# Minibinder variants against a Trichoderma asperellum fascin domain-containing protein

The target is a fascin domain-containing protein from Trichoderma asperellum.

Target sequence: MLTQHNGLPNRRTGLTTLQNDRLDSNPWPGDASIIRERKSGLALVVHNGGLSWAKCYRKDLYYPAPRLVWLCVETGNFRGFFNASTGMYLSSSNDIVMPVEAFDSNGQFVPMRDINGGYLLQTPAGKQVAIDSRNRRLVTRQHAGACFKFLKV

Starting minibinder sequence: MLKEARRTLRRMFEQARENRKEFRRENYDEEERGGGSSISEEEIEEYDREFKRWMKEVLRELEKRERKR

Backbone model:
Amino acid sequence: MLTQHNGLPNRRTGLTTLQNDRLDSNPWPGDASIIRERKSGLALVVHNGGLSWAKCYRKDLYYPAPRLVWLCVETGNFRGFFNASTGMYLSSSNDIVMPVEAFDSNGQFVPMRDINGGYLLQTPAGKQVAIDSRNRRLVTRQHAGACFKFLKV
Amino acid sequence: MLKEARRTLRRMFEQARENRKEFRRENYDEEERGGGSSISEEEIEEYDREFKRWMKEVLRELEKRERKR
Repeated sequence: MLTQHNGLPNRRTGLTTLQNDRLDSNPWPGDASIIRERKSGLALVVHNGGLSWAKCYRKDLYYPAPRLVWLCVETGNFRGFFNASTGMYLSSSNDIVMPVEAFDSNGQFVPMRDINGGYLLQTPAGKQVAIDSRNRRLVTRQHAGACFKFLKV
Repeated sequence: MLKEARRTLRRMFEQARENRKEFRRENYDEEERGGGSSISEEEIEEYDREFKRWMKEVLRELEKRERKR
């Protein structure tokens, strides 16, 4: 019937247990990951100083472009995400999510495991990173957060 | 936090050989399936070179930012 479309292979026959863990990993400090939205399969990138979406190909698990690479860092009991191409952090302020140079409380998130796979990203105030359906931009909301798979690279 | 990022990139760089092995195996499996989009060895070498180059550049940039403090 169907082979995987546009996405990374996730067939039981083609991957070991370790590789499957790599495709939906807990974003831990010291790790580097591609951040892929579960629903769309698109990967979060920094392009022209802003957040954008890119297709993620099989080669990107092994040879990601730096705009695809988010390094997980620790800040207290929270985690931050540093983009390799720009040296900027994922940040939430005034319900808008964007890359910024300063690492402060706006860059703090708690990955929460979702039962259907991937992670919600919560802010310290309890809001969730979500995708605005009108323009595909990252925002924060009280409910209906997006789930993200962290593809460990 | 720049130190954490630098350590992570160093680990990625050290893993490049294993990544190349894994990619070659997956690319070979794709070719065995008759997929017309298999990647040539020349392309794989270019991907590997580009990957190592940008990692070195990012590492240098992080070292600069760390020393300015």

All structures and binding effects here are model predictions, and experiments might show something different.

## 1. R33→E

The binder mutation R33→E is predicted to weaken binding greatly against the baseline, the best design so far, which is initially the starting sequence. R33, in the binder's first helix, lies near the target's like-charged R11. Glutamate might seem a better partner, yet the variant has no reliable docked arrangement. The contacts do not explain this loss, and R33 stays.

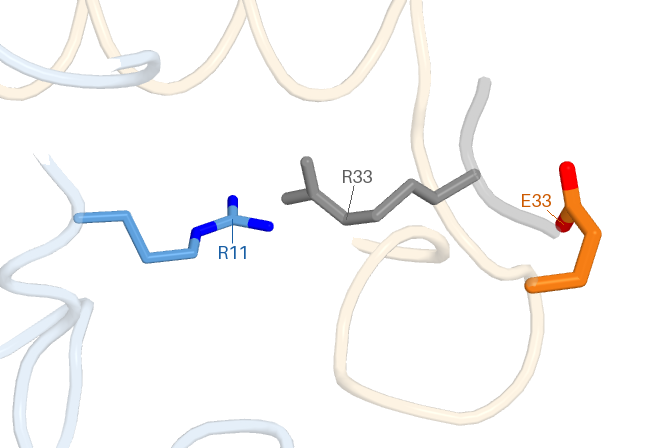
R33→E near target R11, with the variant overlaid on the earlier pose; the old side chain is gray, the new one orange and target residues blue. Here and below, any dashes link polar atoms that lie close in one sampled model; the text goes by what most predictions agree on, which may be fewer bonds.

## 2. I44→G

With I44→G, the modelled interaction gets much weaker. I44, in the binder's second helix, only grazes target Y63, but without it the model cannot place the binder with confidence. Glycine removes the side chain and favors helix unwinding, so the cost may lie in the binder's own structure. The mutation is dropped.

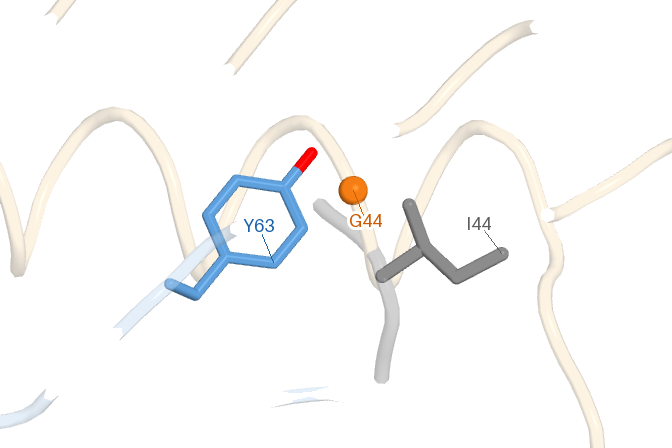
I44→G beside target Y63, with the variant overlaid on the earlier pose.

## 3. A5→D

A5→D is expected to reduce affinity sharply. A5, early in the binder's first helix, rests against target F82, whereas the aspartate variant finds no dependable binding position. A carboxylate pressed against an aromatic ring would give up water without gaining a charged partner, which may be why alanine suits this spot and remains.

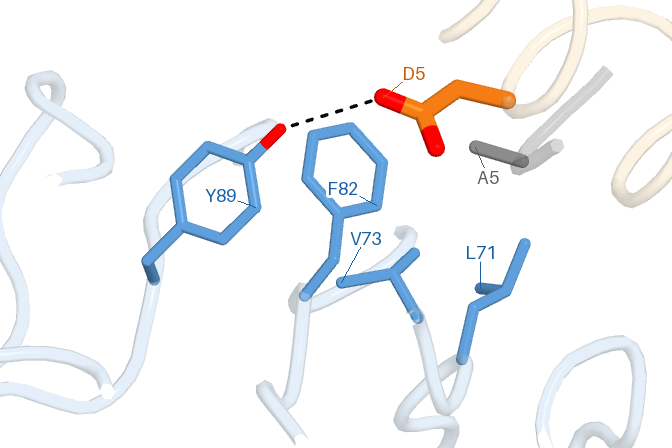
A5→D among target L71, V73, F82 and Y89.

## 4. M12→I + E26→L

Together, M12→I + E26→L are predicted to weaken binding severely. In the binder's first helix, M12 lies against target A32 and V69, while E26 touches target Y62 and hydrogen-bonds to it. The variant's placement is uncertain. Isoleucine is shorter and stiffer than methionine, and leucine cannot make the hydrogen bond, so either could be responsible. Neither is kept.

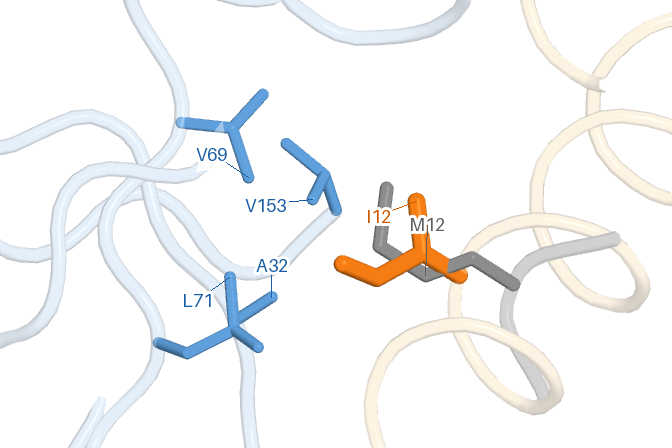
M12→I near target A32, V69, L71 and V153.

## 5. F51→H + R65→M

The modelled interaction gets weaker with F51→H + R65→M, both in the binder's second helix. H51 preserves the phenylalanine's contacts with target Y63 and P64 and adds a hydrogen bond to the P64 backbone. M65 loses the arginine's hydrogen bond to the target G87 backbone and makes no lasting contact.

Elsewhere, binder D48 gains a hydrogen bond to target Y63, and binder W54 now leans on target P64. These gains apparently do not offset the lost arginine, the more polar ring, or both. The baseline stands.

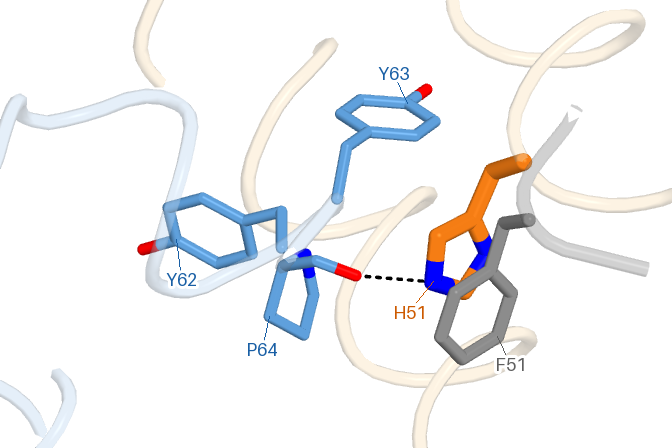
F51→H beside target Y62, Y63 and P64.

## 6. L9→F + F51→Q

For L9→F + F51→Q, a large drop in affinity is expected. Binder L9, in the first helix, meets target L71, and binder F51 covers target Y63 and P64. The variant yields no trustworthy complex. Phenylalanine may crowd the first site, and glutamine offers less nonpolar surface at the second, but the effects cannot be separated. Both are discarded.

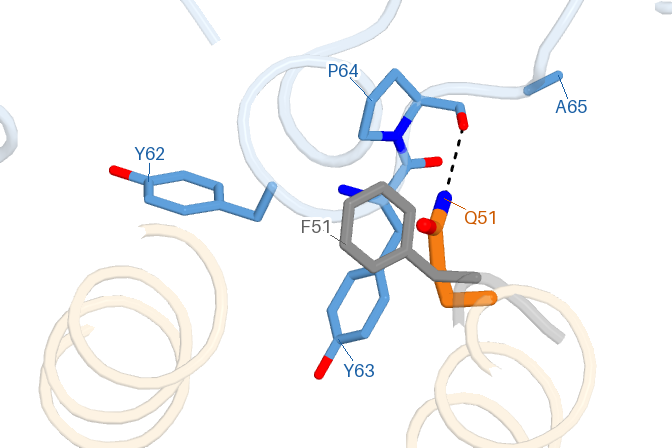
F51→Q near target Y62, Y63, P64 and A65.

## 7. R65→V

R65→V is predicted to weaken binding considerably. Valine cannot replace the hydrogen bond from binder R65 to the target G87 backbone, and the docking becomes unreliable. The methionine in variant 5 also loses this bond at a smaller overall cost, although alongside another mutation. Valine's short reach or poorer fit in a helix may therefore contribute. R65 is retained.

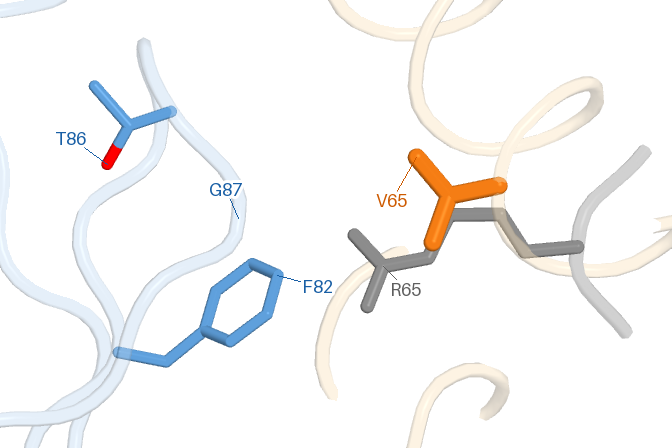
R65→V near target F82, T86 and G87.

## 8. Y47→H + F51→W

Y47→H + F51→W make the modelled interaction far weaker. The original rings sit a turn apart on the binder's second helix, with Y47 against target K59 and Y63, and F51 against target Y63 and P64. No convincing pose remains after one shrinks and the other grows. Aromatic character alone appears insufficient around target Y63, though either mutation could dominate. The baseline is unchanged.

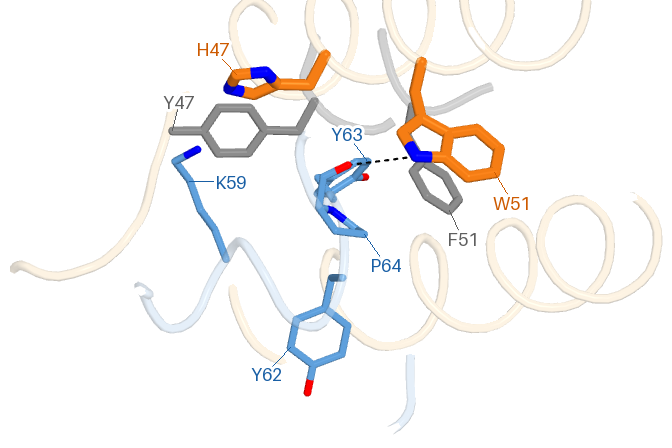
Y47→H + F51→W beside target K59, Y62, Y63 and P64.

## 9. L9→E + F51→P

L9→E + F51→P are expected to reduce affinity heavily, and the model settles on no clear binding mode. Glutamate puts a charge where binder L9 meets the nonpolar target L71. Proline removes the ring facing target Y63 and P64 and probably distorts the binder's second helix. Either is a plausible cause, and neither carries forward.

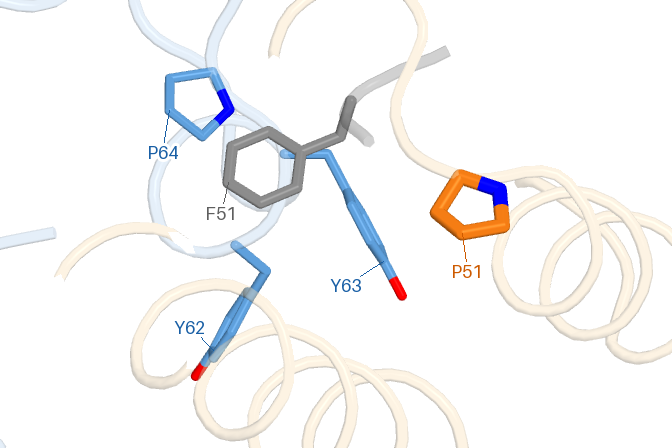
F51→P near target Y62, Y63 and P64, with the variant overlaid on the earlier pose.

## 10. N19→R

N19→R is predicted to strengthen binding. In the binder's first helix, N19 touches only target Y62, while the longer arginine reaches both Y62 and Y63. Its aliphatic stem and flat guanidinium group suit tyrosine rings, which probably outweighs its closeness to the positive target R22.

Binder M12 loses its contact with target V69, binder E26 loses its hydrogen bond to target Y62, and binder R33 no longer sits near target R11. This variant becomes the baseline.

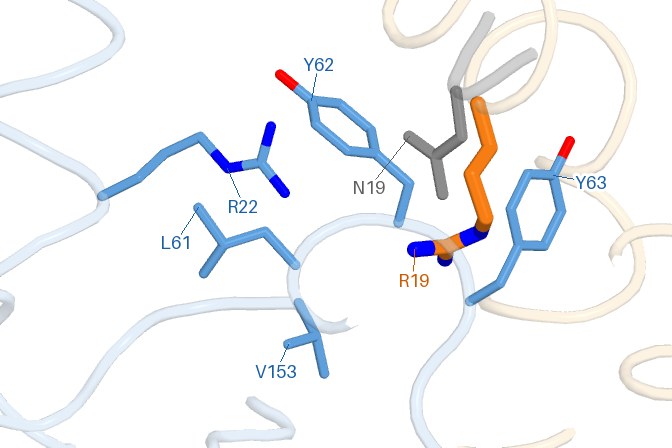
N19→R among target R22, L61, Y62, Y63 and V153.

## 11. E22→D + D48→N

Binding is predicted to weaken greatly with E22→D + D48→N. Binder E22, in the first helix, forms a salt bridge with target R22 and lies against target Y62. Binder D48, in the second, touches target Y63. The variant cannot be docked reliably. Aspartate may be too short to serve both partners of E22, but removing the charge at 48 could also matter. Neither is adopted.

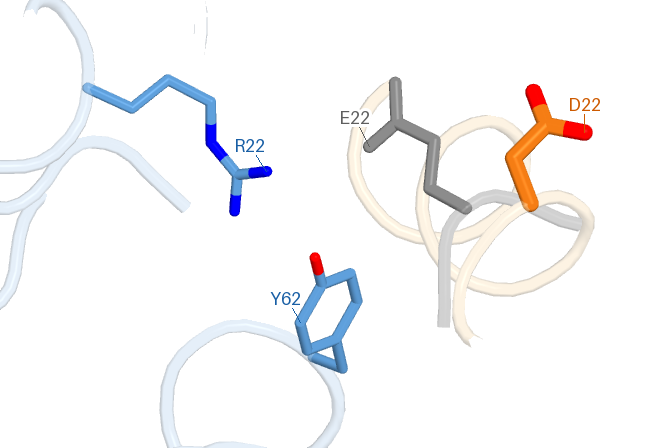
E22→D beside target R22 and Y62.

## 12. E22→D + E26→F

The pair E22→D + E26→F leaves the modelled interaction much weaker. In the baseline, both binder glutamates touch target Y62, with E22 salt-bridged to target R22 and E26 to target R12. Neither replacement holds a persistent target contact. This suggests that long acidic side chains suit this arginine-flanked tyrosine, although neither mutation is tested alone. Both glutamates stay.

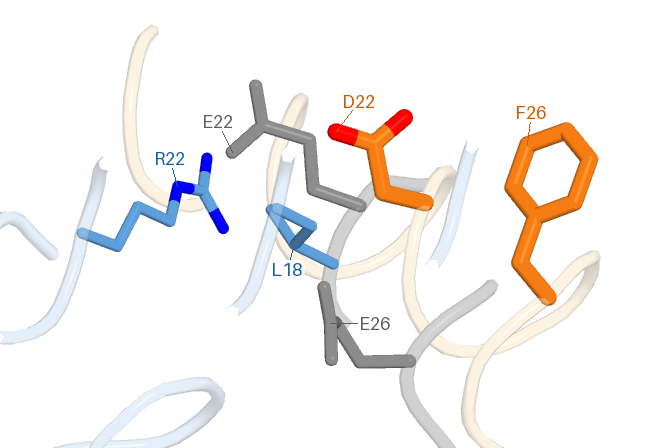
E22→D + E26→F with target L18 and R22, the old binder overlaid on the new pose.

## 13. E4→Q + L62→I

E4→Q + L62→I are expected to enhance affinity. Binder Q4, near the start of the first helix, keeps the glutamate's contact with target V73 and its hydrogen bond to the target E74 backbone. Binder I62, late in the second helix, lies against target F82 as leucine does. Elsewhere, binder R19 gains a hydrogen bond to the target Y62 backbone.

Removing a negative charge near target E74 may help, as may a different fit against F82, but neither mutation can be credited separately. Both join N19→R in the baseline.

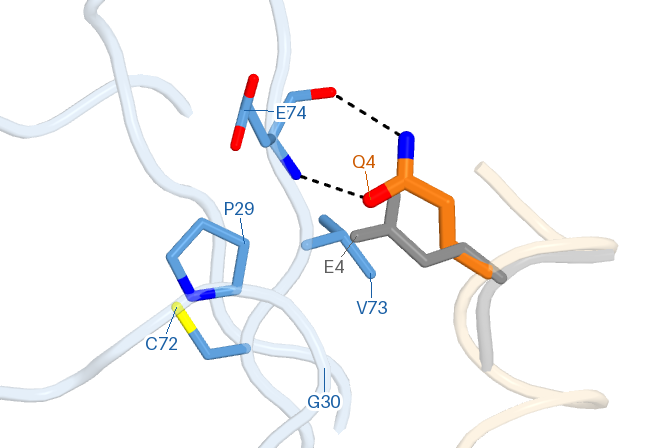
E4→Q near target P29, G30, C72, V73 and E74.

## 14. S37→A

S37→A leaves predicted binding about the same. Position 37 lies in the loop joining the binder's helices, and neither serine nor alanine makes sustained contact with the target. A salt bridge appears between binder R11 and target D31 without a clear benefit. The baseline keeps S37.

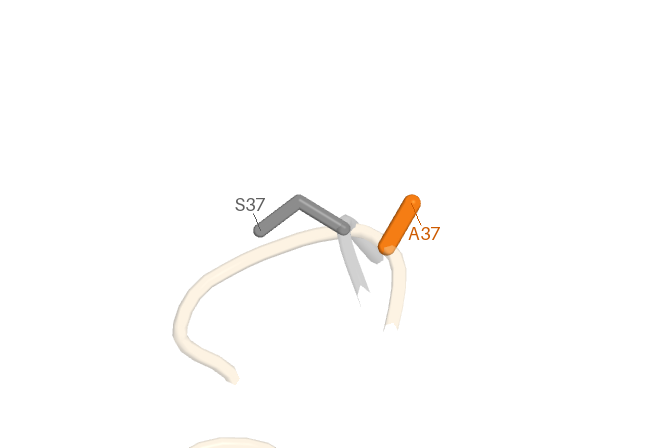
S37→A, with no target residue close enough to draw.

## 15. F23→Y + W54→S

F23→Y + W54→S are predicted to weaken binding. In the binder's first helix, Y23 retains the phenylalanine's contacts with target K59, Y62 and Y63. In the second, W54 spans target A65, P66, V69 and A84 and hydrogen-bonds to the P64 backbone, whereas S54 touches only P66.

Binder L2, T8 and M12 pick up contacts with target F82, A32 and V69, respectively. Losing the broad indole ring is the likelier cause of the decline, though the pairing prevents a firm assignment. The variant is set aside.

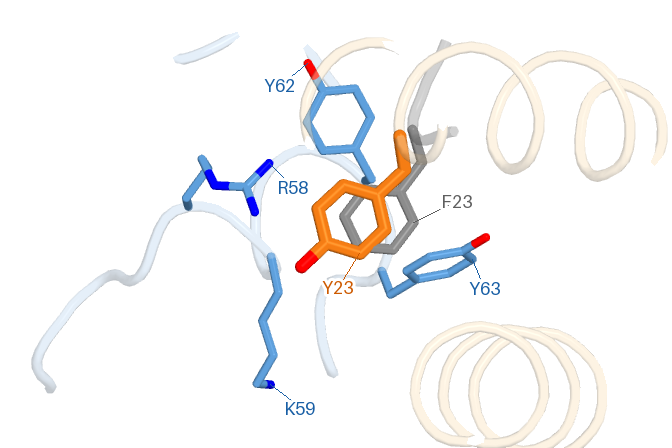
F23→Y beside target R58, K59, Y62 and Y63.

## 16. S38→E

With S38→E, expected affinity falls steeply. Neither residue at this binder loop position steadily touches the target, so local contacts offer no explanation. Farther away, binder R19 loses its hydrogen bond to the target Y62 backbone, binder E26 its baseline salt bridge with target R58, and binder M1 its contact with target E74. Binder M12 and R65 gain packing against target V69 and G87, respectively. The altered loop may shift how the helices sit, and S38 stays.

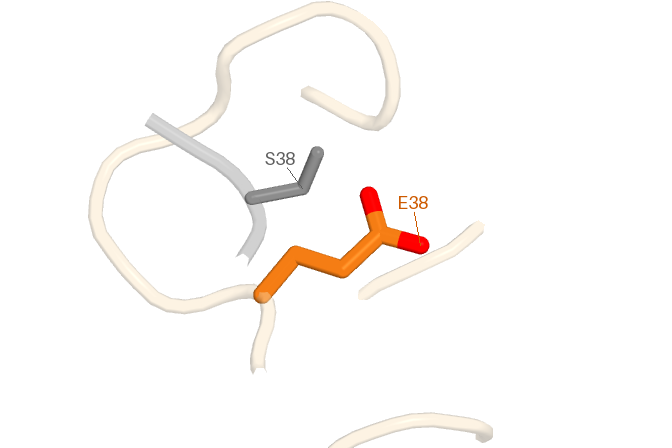
S38→E with the old binder overlaid on the new pose and no target residue close enough to draw.

## 17. Q15→R

The modelled interaction is essentially unchanged by Q15→R. Q15, in the binder's first helix, has no stable target contact. Arginine brings a like charge near target R22, while binder T8 gains a contact with target A32. Unlike R19, this arginine finds no tyrosine to lie against, which may explain the lack of benefit. It is not kept.

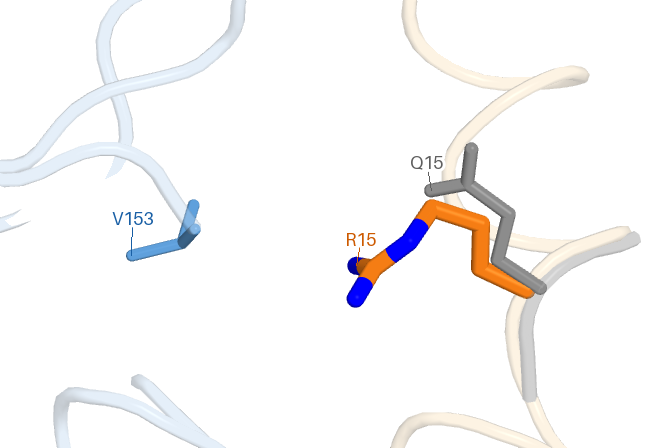
Q15→R near target V153.

## 18. Y47→M

Y47→M has little effect on expected affinity. Methionine at this position in the binder's second helix keeps the contact with target Y63 but loses the one with K59, and binder T8 again touches target A32. A flexible nonpolar chain seems able to stand in for the ring here. With no clear gain, Y47 remains.

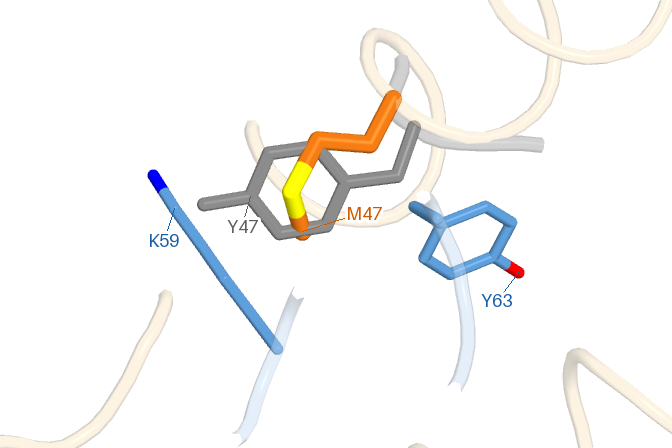
Y47→M beside target K59 and Y63.

## 19. E32→N + R33→H

Predicted binding holds roughly steady with E32→N + R33→H, at the end of the binder's first helix. Position 32 makes no regular target contact in either form. H33 removes the like-charge approach of binder R33 to target R58 and forms nothing in its place. That repulsion seems to cost little, and the baseline is retained.

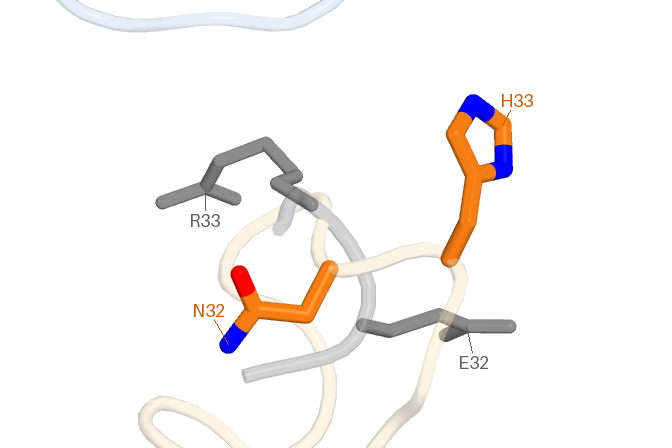
E32→N + R33→H with the old binder overlaid on the new pose and no target residue close enough to draw.

## The best design and what the target favors

The best design is variant 13, carrying E4→Q + N19→R + L62→I. It is predicted to bind much more strongly than the starting design, with a confidently modelled interface.

Final sequence: MLKQARRTLRRMFEQARERRKEFRRENYDEEERGGGSSISEEEIEEYDREFKRWMKEVLREIEKRERKR

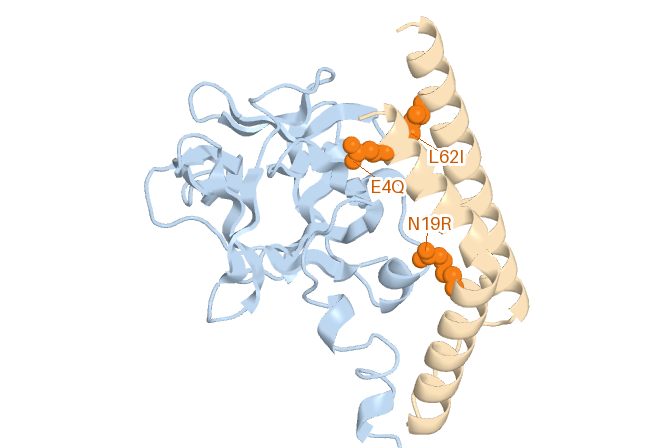
The final complex, with the target pale blue, the binder pale orange and side chains that differ from the start as orange spheres.

The predictions favor a binder that surrounds target Y62, Y63 and P64 with broad side chains. Binder R19, F23 and F51 provide this cover, with tyrosine or methionine at 47, and N19→R is the only mutation shown to improve predicted binding on its own. Beside them, binder E22 and E26 pair long acidic side chains with target R22 and R58. Binder W54 extends the interface across target A65, P66, V69 and A84 while hydrogen-bonding to the P64 backbone. The preferences at 22, 23, 26, 51 and 54 rest on contacts and paired mutations, so they are less certain.

At the other end, the models favor nonpolar contacts: binder M1 against target V73, Y89 and F103, a small A5 and the larger I62 against target F82, L9 against target L71, and M12 against target A32. Hydrogen bonds to the target backbone border this patch, from binder Q4 to E74, binder T8 and R11 to G30, and binder R65 to G87.

The predictions argue against aspartate at binder position 5, valine at 65 and glycine at 44, and more tentatively against trimming W54, replacing F51 or shortening E22. Easing an apparent charge repulsion at 33 brings no modelled gain, and glutamate at either 33 or 38 is strongly disfavored, so even positions with little direct contact call for care.